Q: What surface of the target does the binder cover? These are the starting sequences.

The target, 4a-hydroxytetrahydrobiopterin dehydratase from Betaproteobacteria: MAYNVKEIEEKLSLRCNTWSYIFPSIEKKFLTSNFDASIRMANEIAKIANHLDHHPELIFRHNALIIKTHTHSASGITDKDFDLAEKIDQLLST

The binder, an antibody Fv: VH: QVQLVQSGAEVKKPGASVKVSCKAFGYTFTKRKIHWVRQAPGQGLEWVGWIRPLDGETNYAQKFQGRVTMTRDTSISTAYMELSRLRSDDTAVYYCARFADGTLGLGIWGQGTMVTVSS VL: DIQMTQSPSSVSASVGDRVTIACRASESKNILINWYQQRPGKAPQLLIYATDKLVSGVPSRFSGSGSGTDFTLTINSLQPEDFATYYCQQDKHKSSTFGGGTKLEIK

Backbone model:
């Protein structure tokens, strides 16, 4: 069941406070030192996504990787999106 | 500096309940799930469940559904596990644990709480 | 719940030996495995997470591998401090299970 905007902002502020809601997804930009680092980061994210059976959109920029997630089947943001974001932060957070 | 400190040993009779506490130090308590894992004397590790302190969401191993309740008090950074209708095979050391930062595994463990159930 | 079957239940080995411990999951879809070492009277210690990622500070003689239902922990050139009990763990579907453990004893 998808969350409304108020619920999304509450969960972001509490569970994933470095992620932003930008309709229709929650997203985070990771700065990287070079393209190879972005590829290595993406490979780690892919392992998490496969493990959770929930896969994000990955966007490569110069020295950044943008990660976007939403739940297609619910046409919105669900716990699957927050679970993915938390695991990514747990693994890659400094 | 990150540390989980558990309550002391308990001795209980069959049919009673026990509530073990786990106090967190050195990090923002609401940021990490607390897992509970038990180990009977001479036996292996058995996952009991987890609680997310932020909102109180829980997930329990099927074996413990209906007998275990996990709660927390965020004002004192403490998680609790209560096991009811105790029987002799619930005798075990009960650990709380959380993921170590930068990993996806239980790298921070409490010291364990021995719970003995005997007539 | 996914069941984890760990083998062997015990193994005797000498310092310097190579030891492989196996763990099998009852389901195969995209499972990641953690490995723990436990000394008598102590809490478990995380060695490996996400199947093959070595925890900082853990000696490089430890390695993990596997996919599908079959996973291994390998210890190259055993040291005296490696004689302990080892557990695998999975955490798919918001739940978790441990293997039954493998006791590694000095020969």
């Amino acid at each position: 069941m998808a969350y409304n905007v108020k619920e999304i902002e509450e969960k972001l502020s509490l569970r994933c406070n470095t992620w932003s809601y930008i309709f229709p997804s929650i997203e985070k930009k990771f700065l990287t030192s070079n393209f190879d680092a972005s590829i290595r980061m993406a490979n780690e994210i892919a392992k998490i996504a496969n493990h959770l059976d929930h896969h994000p959109e990955l966007i490569f920029r110069h020295n950044a990787l943008i990660i976007k997630t939403h739940t297609h089947s619910a046409s919105g943001i669900t716990d699957k999106d927050f679970d993915l974001a938390e695991k990514i932060d747990q693994l890659l957070s400094t | 500096q990150v540390q989980l400190v558990q309550s002391g040993a308990e001795v209980k009779k069959p049919g009673a309940s026990v509530k073990v506490s786990c106090k967190a130090f050195g990090y923002t308590f609401t940021k990490r799930k607390i897992h509970w894992v038990r180990q009977a004397p001479g036996q292996g590790l058995e996952w009991v469940g987890w609680i997310r302190p932020l909102d109180g969401e829980t997930n329990y191993a099927q074996k413990f559904q209906g007998r275990v309740t996990m709660t927390r008090d965020t004002s004192i950074s403490t998680a609790y596990m209560e096991l009811s209708r105790l029987r002799s095979d619930d005798t075990a050391v009960y650990y709380c644990a959380r993921f170590a930062d930068g990993t996806l595994g239980l790298g921070i463990w409490g010291q364990g709480t021995m719970v003995t159930v005997s007539s | 719940d996914i069941q984890m079957t760990q083998s062997p239940s015990s193994v005797s080995a000498s310092v310097g030996d190579r030891v492989t411990i196996a763990c099998r999951a009852s389901e195969s879809k995209n499972i990641l495995i953690n490995w723990y070492q436990q000394r008598p009277g102590k809490a478990p210690q995380l060695l490996i997470y996400a199947t093959d990622k070595l925890v900082s500070g853990v000696p490089s003689r430890f390695s993990g591998s596997g996919s599908g239902t079959d996973f291994t922990l390998t210890i190259n050139s055993l040291q005296p401090e490696d004689f302990a009990t080892y557990y695998c763990q999975q955490d798919k579907h918001k739940s978790s299970t441990f293997g039954g453990g493998t006791k590694l004893e000095i020969k």

A: It covers a largely helical surface, where target I48, H51, Q90 and L91 lie among charged residues such as K47, D83 and K87. Numbering runs sequentially along each chain. All structures and outcomes here are computed, and none is confirmed by experiment.

Q: With light-chain Y to K at position 49 and D to Y at position 91, would the binder lose grip?

A: Yes, its predicted grip loosens sharply. Light-chain framework Y49 rests against target L91, while D91 in CDR-L3 hydrogen-bonds to target H51 and forms a salt bridge with K87. The variant cannot be placed reliably, so its contacts are unknown.

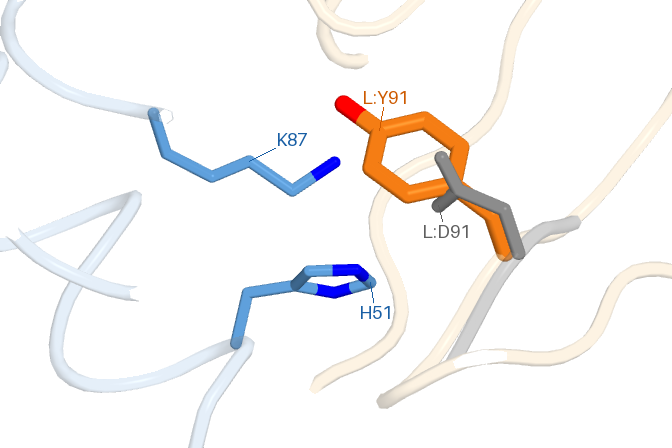
Light-chain D to Y at position 91, overlaid on the earlier pose, with the old side chain gray, the new orange, and target H51 and K87 blue. Dashes in these pictures mark polar contacts in a single prediction; some don't hold up in repeat predictions, and the text doesn't count them.

Q: Would heavy-chain L to F at position 104, with light-chain D to Y at position 52, strengthen binding?

A: No, modelled binding weakens. The CDR-H3 leucine nestles against target I48, Q90 and L91, and the CDR-L2 aspartate pairs with target K47. The aromatic replacements may fit poorly, but the pose is too uncertain to tell.

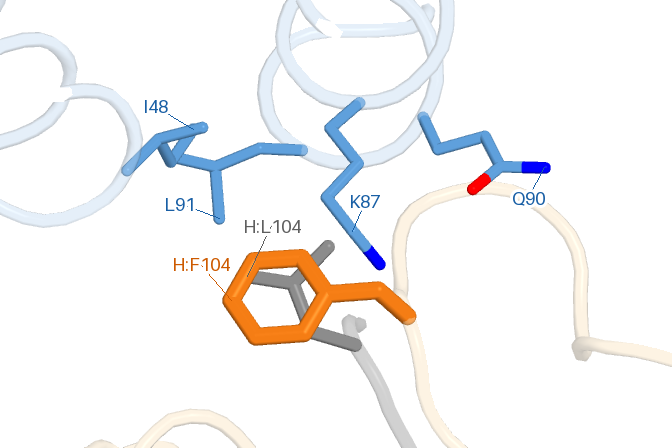
Heavy-chain L to F at position 104, with target I48, K87, Q90 and L91.

Q: Is binding diminished by light-chain K to T at position 92?

A: No, it is predicted to stay about level. Threonine gives up the lysine's packing and backbone hydrogen bond at target H51, and two neighbouring salt bridges disappear. New contacts from light-chain D91 and H93 may compensate. The start remains the working design.

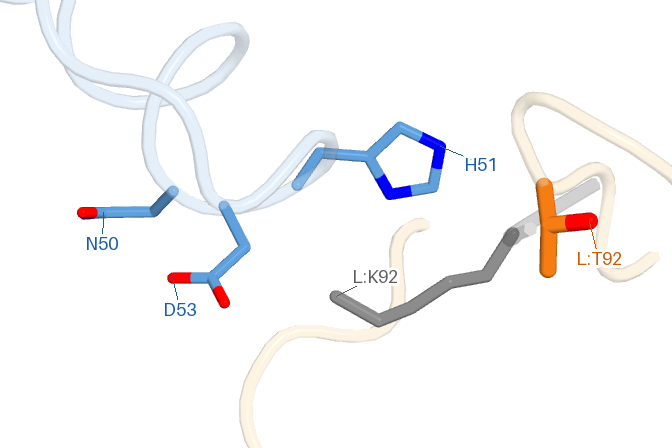
Light-chain K to T at position 92, with target N50, H51 and D53.

Q: Would the grip loosen with light-chain I to S at position 31?

A: No, the computed grip tightens greatly, and this becomes the working design. Either side chain only grazes target H51, so the benefit seems indirect, perhaps because a smaller residue lets CDR-L1 settle differently. Light-chain L32 gains packing against target K47 and I48, and heavy-chain L104 against target K87, although a hydrogen bond and salt bridges are lost elsewhere.

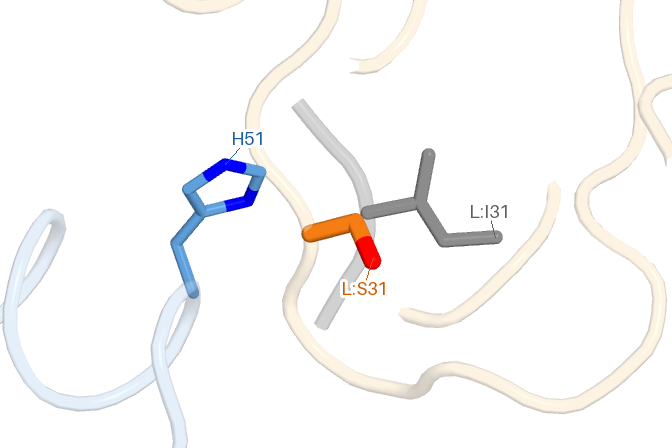
Light-chain I to S at position 31, with target H51.

Q: Would heavy-chain K to D at position 33, with light-chain K to R at position 94, strengthen the grip?

A: No, the predicted grip weakens. The aspartate loses the lysine's faint contact with target E86. The arginine shifts a salt bridge from target D79 to D83 but approaches target R15, which may repel it. Nearby contacts with target I48 and H51 also go.

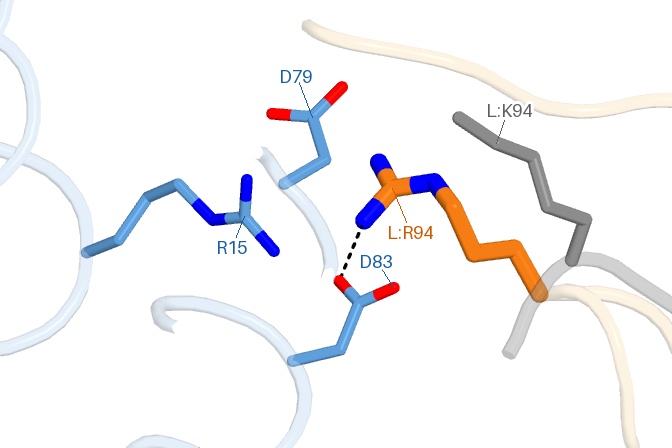
Light-chain K to R at position 94, with target R15, D79 and D83.

Q: Is binding diminished by light-chain H to K at position 93?

A: Yes, modelled binding falls steeply. This CDR-L3 histidine lies against target L52, K80 and D83, hydrogen-bonding to D83 and the L52 backbone. Lysine makes no lasting contact, suggesting that positive charge alone is not enough here.

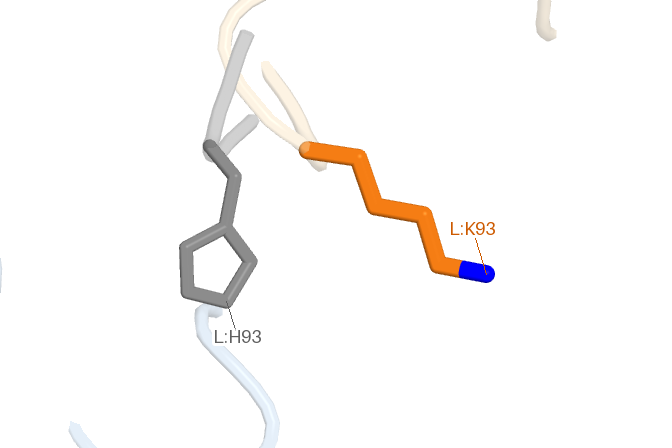
Light-chain H to K at position 93, with the old binder overlaid on the new pose.

Q: With light-chain Q to T at position 90, would the binder lose grip?

A: No, its expected grip stays about the same, and the change is not kept. The glutamine leans on target H51, which the shorter threonine hardly reaches. Some packing against target I48 and D83 also goes, at little apparent cost.

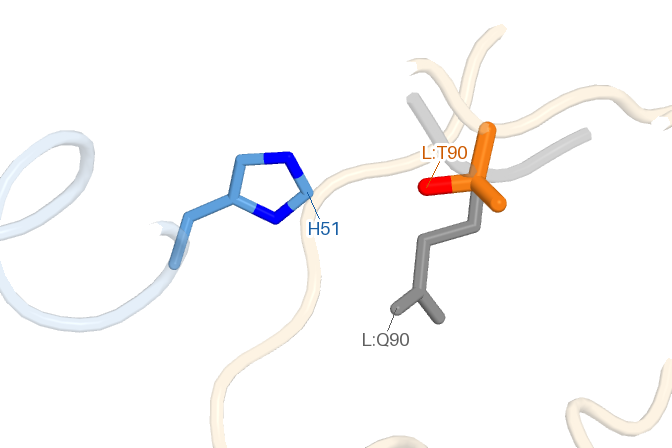
Light-chain Q to T at position 90, with target H51.

Q: Would heavy-chain L to V at position 54, with light-chain H to R at position 93, strengthen binding?

A: Yes, predicted binding strengthens, and both changes enter the working design. Valine preserves the CDR-H2 contact with target L14. Arginine lets go of target L52 but still lies against K80 and D83, now forming a salt bridge with D83. Its flat, charged tip may suit this spot better than lysine's amine, though neither change can be credited alone.

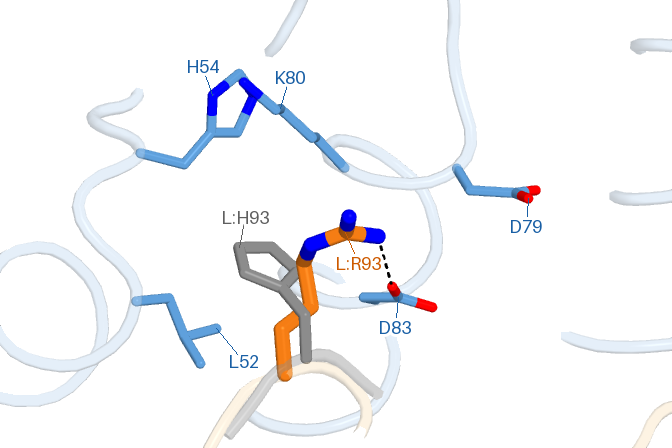
Light-chain H to R at position 93, with target L52, K80 and D83.

Q: Is binding diminished by light-chain D to Y at position 91 and K to Q at position 92?

A: Yes, computed binding is greatly diminished, and no dependable pose emerges. Both original residues hydrogen-bond to target H51, and the aspartate pairs with target K87. Both variants carrying this tyrosine fare badly, which casts suspicion on it without isolating it.

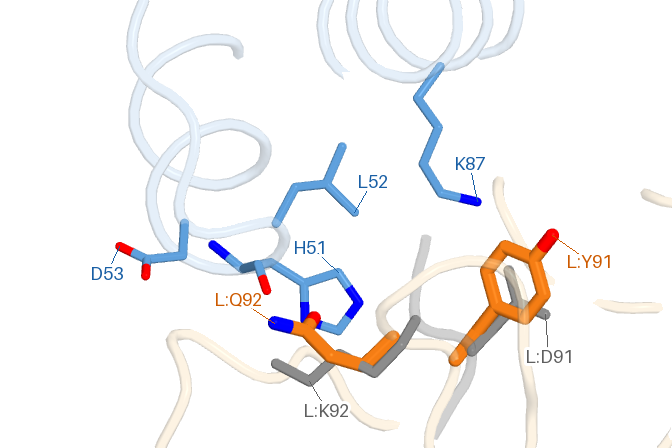
Light-chain D to Y at position 91 and K to Q at position 92, overlaid on the earlier pose, with target H51 and K87.

Q: Would the grip loosen with heavy-chain L to E at position 104 and light-chain L to W at position 32?

A: Yes, the modelled grip loosens severely. Glutamate gains a salt bridge with target K87 but loses the leucine's packing against I48 and Q90, and other heavy-chain contacts with target Q90 vanish. Tryptophan reaches target I48 and L91 but gives up K47 and a hydrogen bond to H51. Added charge and bulk may disturb this partly hydrophobic patch.

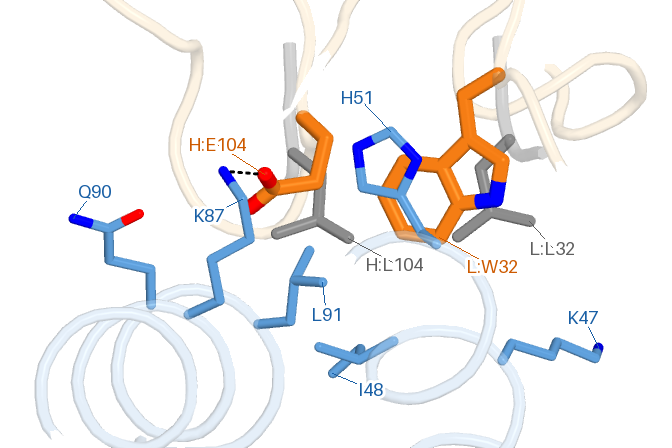
Heavy-chain L to E at position 104 and light-chain L to W at position 32, with target I48, H51, K87 and L91.

Q: Would heavy-chain V to I at position 54 strengthen the grip?

A: No, predicted binding stays roughly where it is, so valine remains. Both touch target L14, and the extra carbon appears to add nothing.

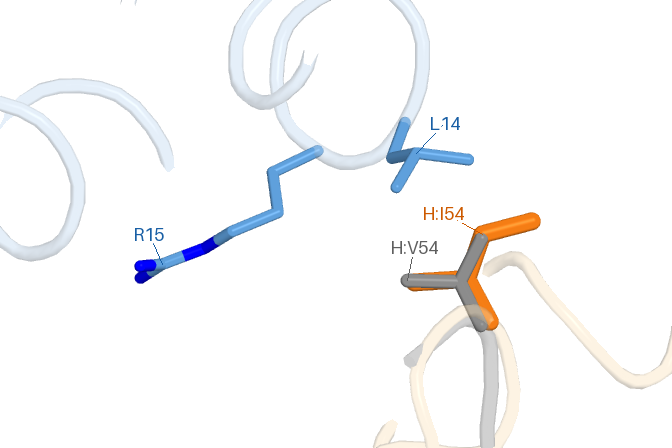
Heavy-chain V to I at position 54, with target L14 and R15.

Q: Is binding diminished by light-chain L to Y at position 32?

A: Yes, it is predicted to decline. Tyrosine still meets target H51 but loses the leucine's backbone hydrogen bond to it and the packing against target K47. Neighbouring contacts also slip, suggesting that the ring is too bulky.

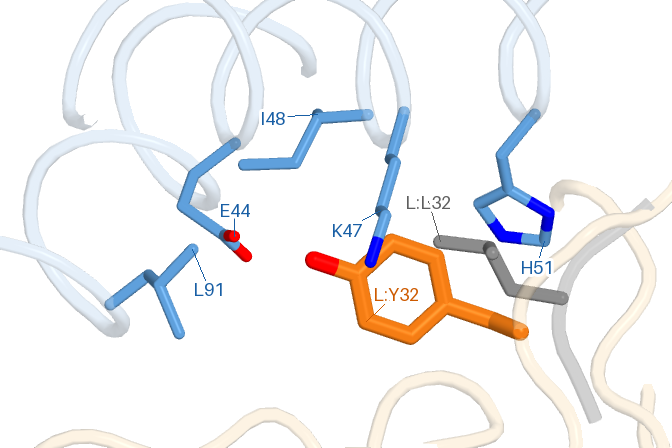
Light-chain L to Y at position 32, with target K47, I48 and H51.

Q: With heavy-chain V to Y at position 54 and light-chain K to S at position 29, would the binder lose grip?

A: Yes, its computed grip loosens greatly. Tyrosine keeps target L14 and adds a hydrogen bond to R15, while serine loses only a glancing contact with target N50. However, heavy-chain R52 stops packing against target R15, and light-chain R93 against target D83, which may outweigh the gains.

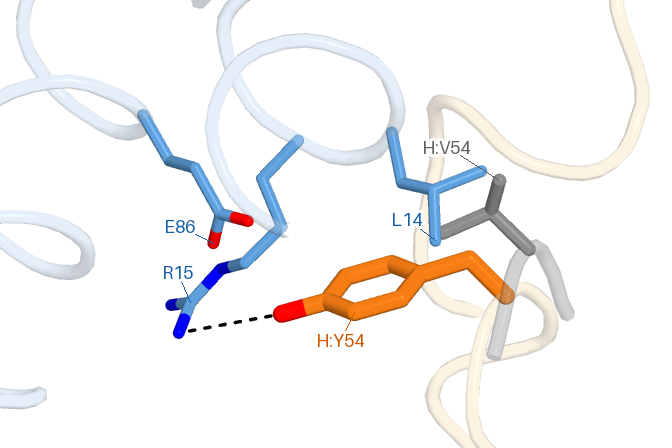
Heavy-chain V to Y at position 54, with target L14, R15 and E86.

Q: Would heavy-chain E to K at position 57, with light-chain N to K at position 30, strengthen binding?

A: No, expected binding hardly moves, and neither change is kept. The heavy-chain lysine removes a like-charge approach to target D79 but finds no stable partner. The light-chain lysine touches target N50, as the asparagine does.

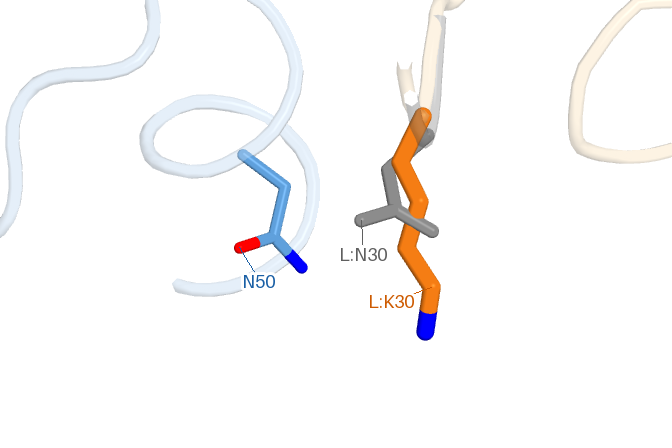
Light-chain N to K at position 30, with target N50.

Q: Is binding diminished by light-chain Q to T at position 90 in the current working design?

A: No, predicted binding is enhanced, and the change is kept. Both residues only brush target H51, so the contacts do not explain the gain. The same change is neutral before heavy-chain V54 and light-chain R93 arrive, suggesting that context matters.

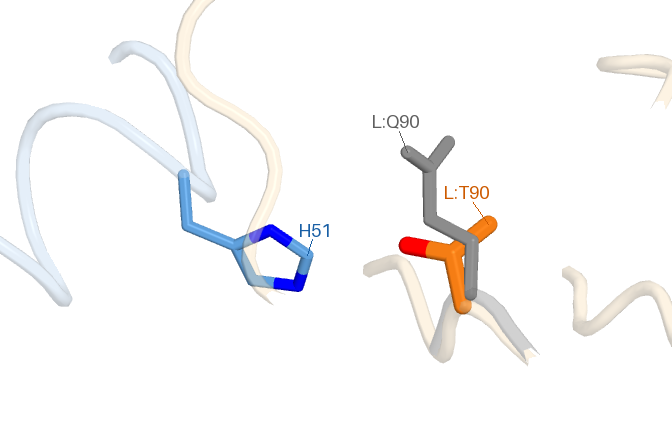
Light-chain Q to T at position 90, with target H51.

Q: Which design ranks best overall?

A: The one combining heavy-chain V54 with light-chain S31, T90 and R93, predicted to bind far better than the start: VH: QVQLVQSGAEVKKPGASVKVSCKAFGYTFTKRKIHWVRQAPGQGLEWVGWIRPVDGETNYAQKFQGRVTMTRDTSISTAYMELSRLRSDDTAVYYCARFADGTLGLGIWGQGTMVTVSS VL: DIQMTQSPSSVSASVGDRVTIACRASESKNSLINWYQQRPGKAPQLLIYATDKLVSGVPSRFSGSGSGTDFTLTINSLQPEDFATYYCQTDKRKSSTFGGGTKLEIK

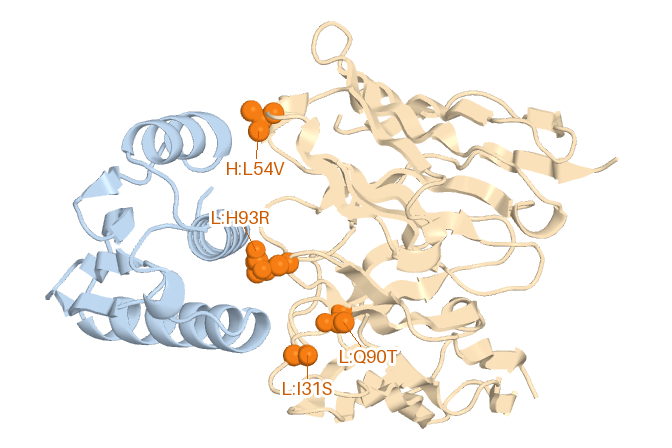
The final complex, with the target pale blue, the binder pale orange, and side chains that differ from the start as orange spheres.

Q: What does this target want from a binder?

A: The predictions favor leucines at heavy-chain 104, against target I48, K87 and L91, and at light-chain 32, against target K47 and H51. They favor an acidic light-chain D91 facing target K87, and light-chain R93 pairing with target D83. Heavy-chain 54 suits a modest aliphatic side chain beside target L14, while small polar residues at light-chain 31 and, in context, 90 appear to help indirectly.

They disfavor lysine at light-chain 93 and aromatic bulk at light-chain 32. On the less certain evidence of paired changes, they also disfavor replacing heavy-chain L104 and placing tyrosine at light-chain 91 or heavy-chain 54.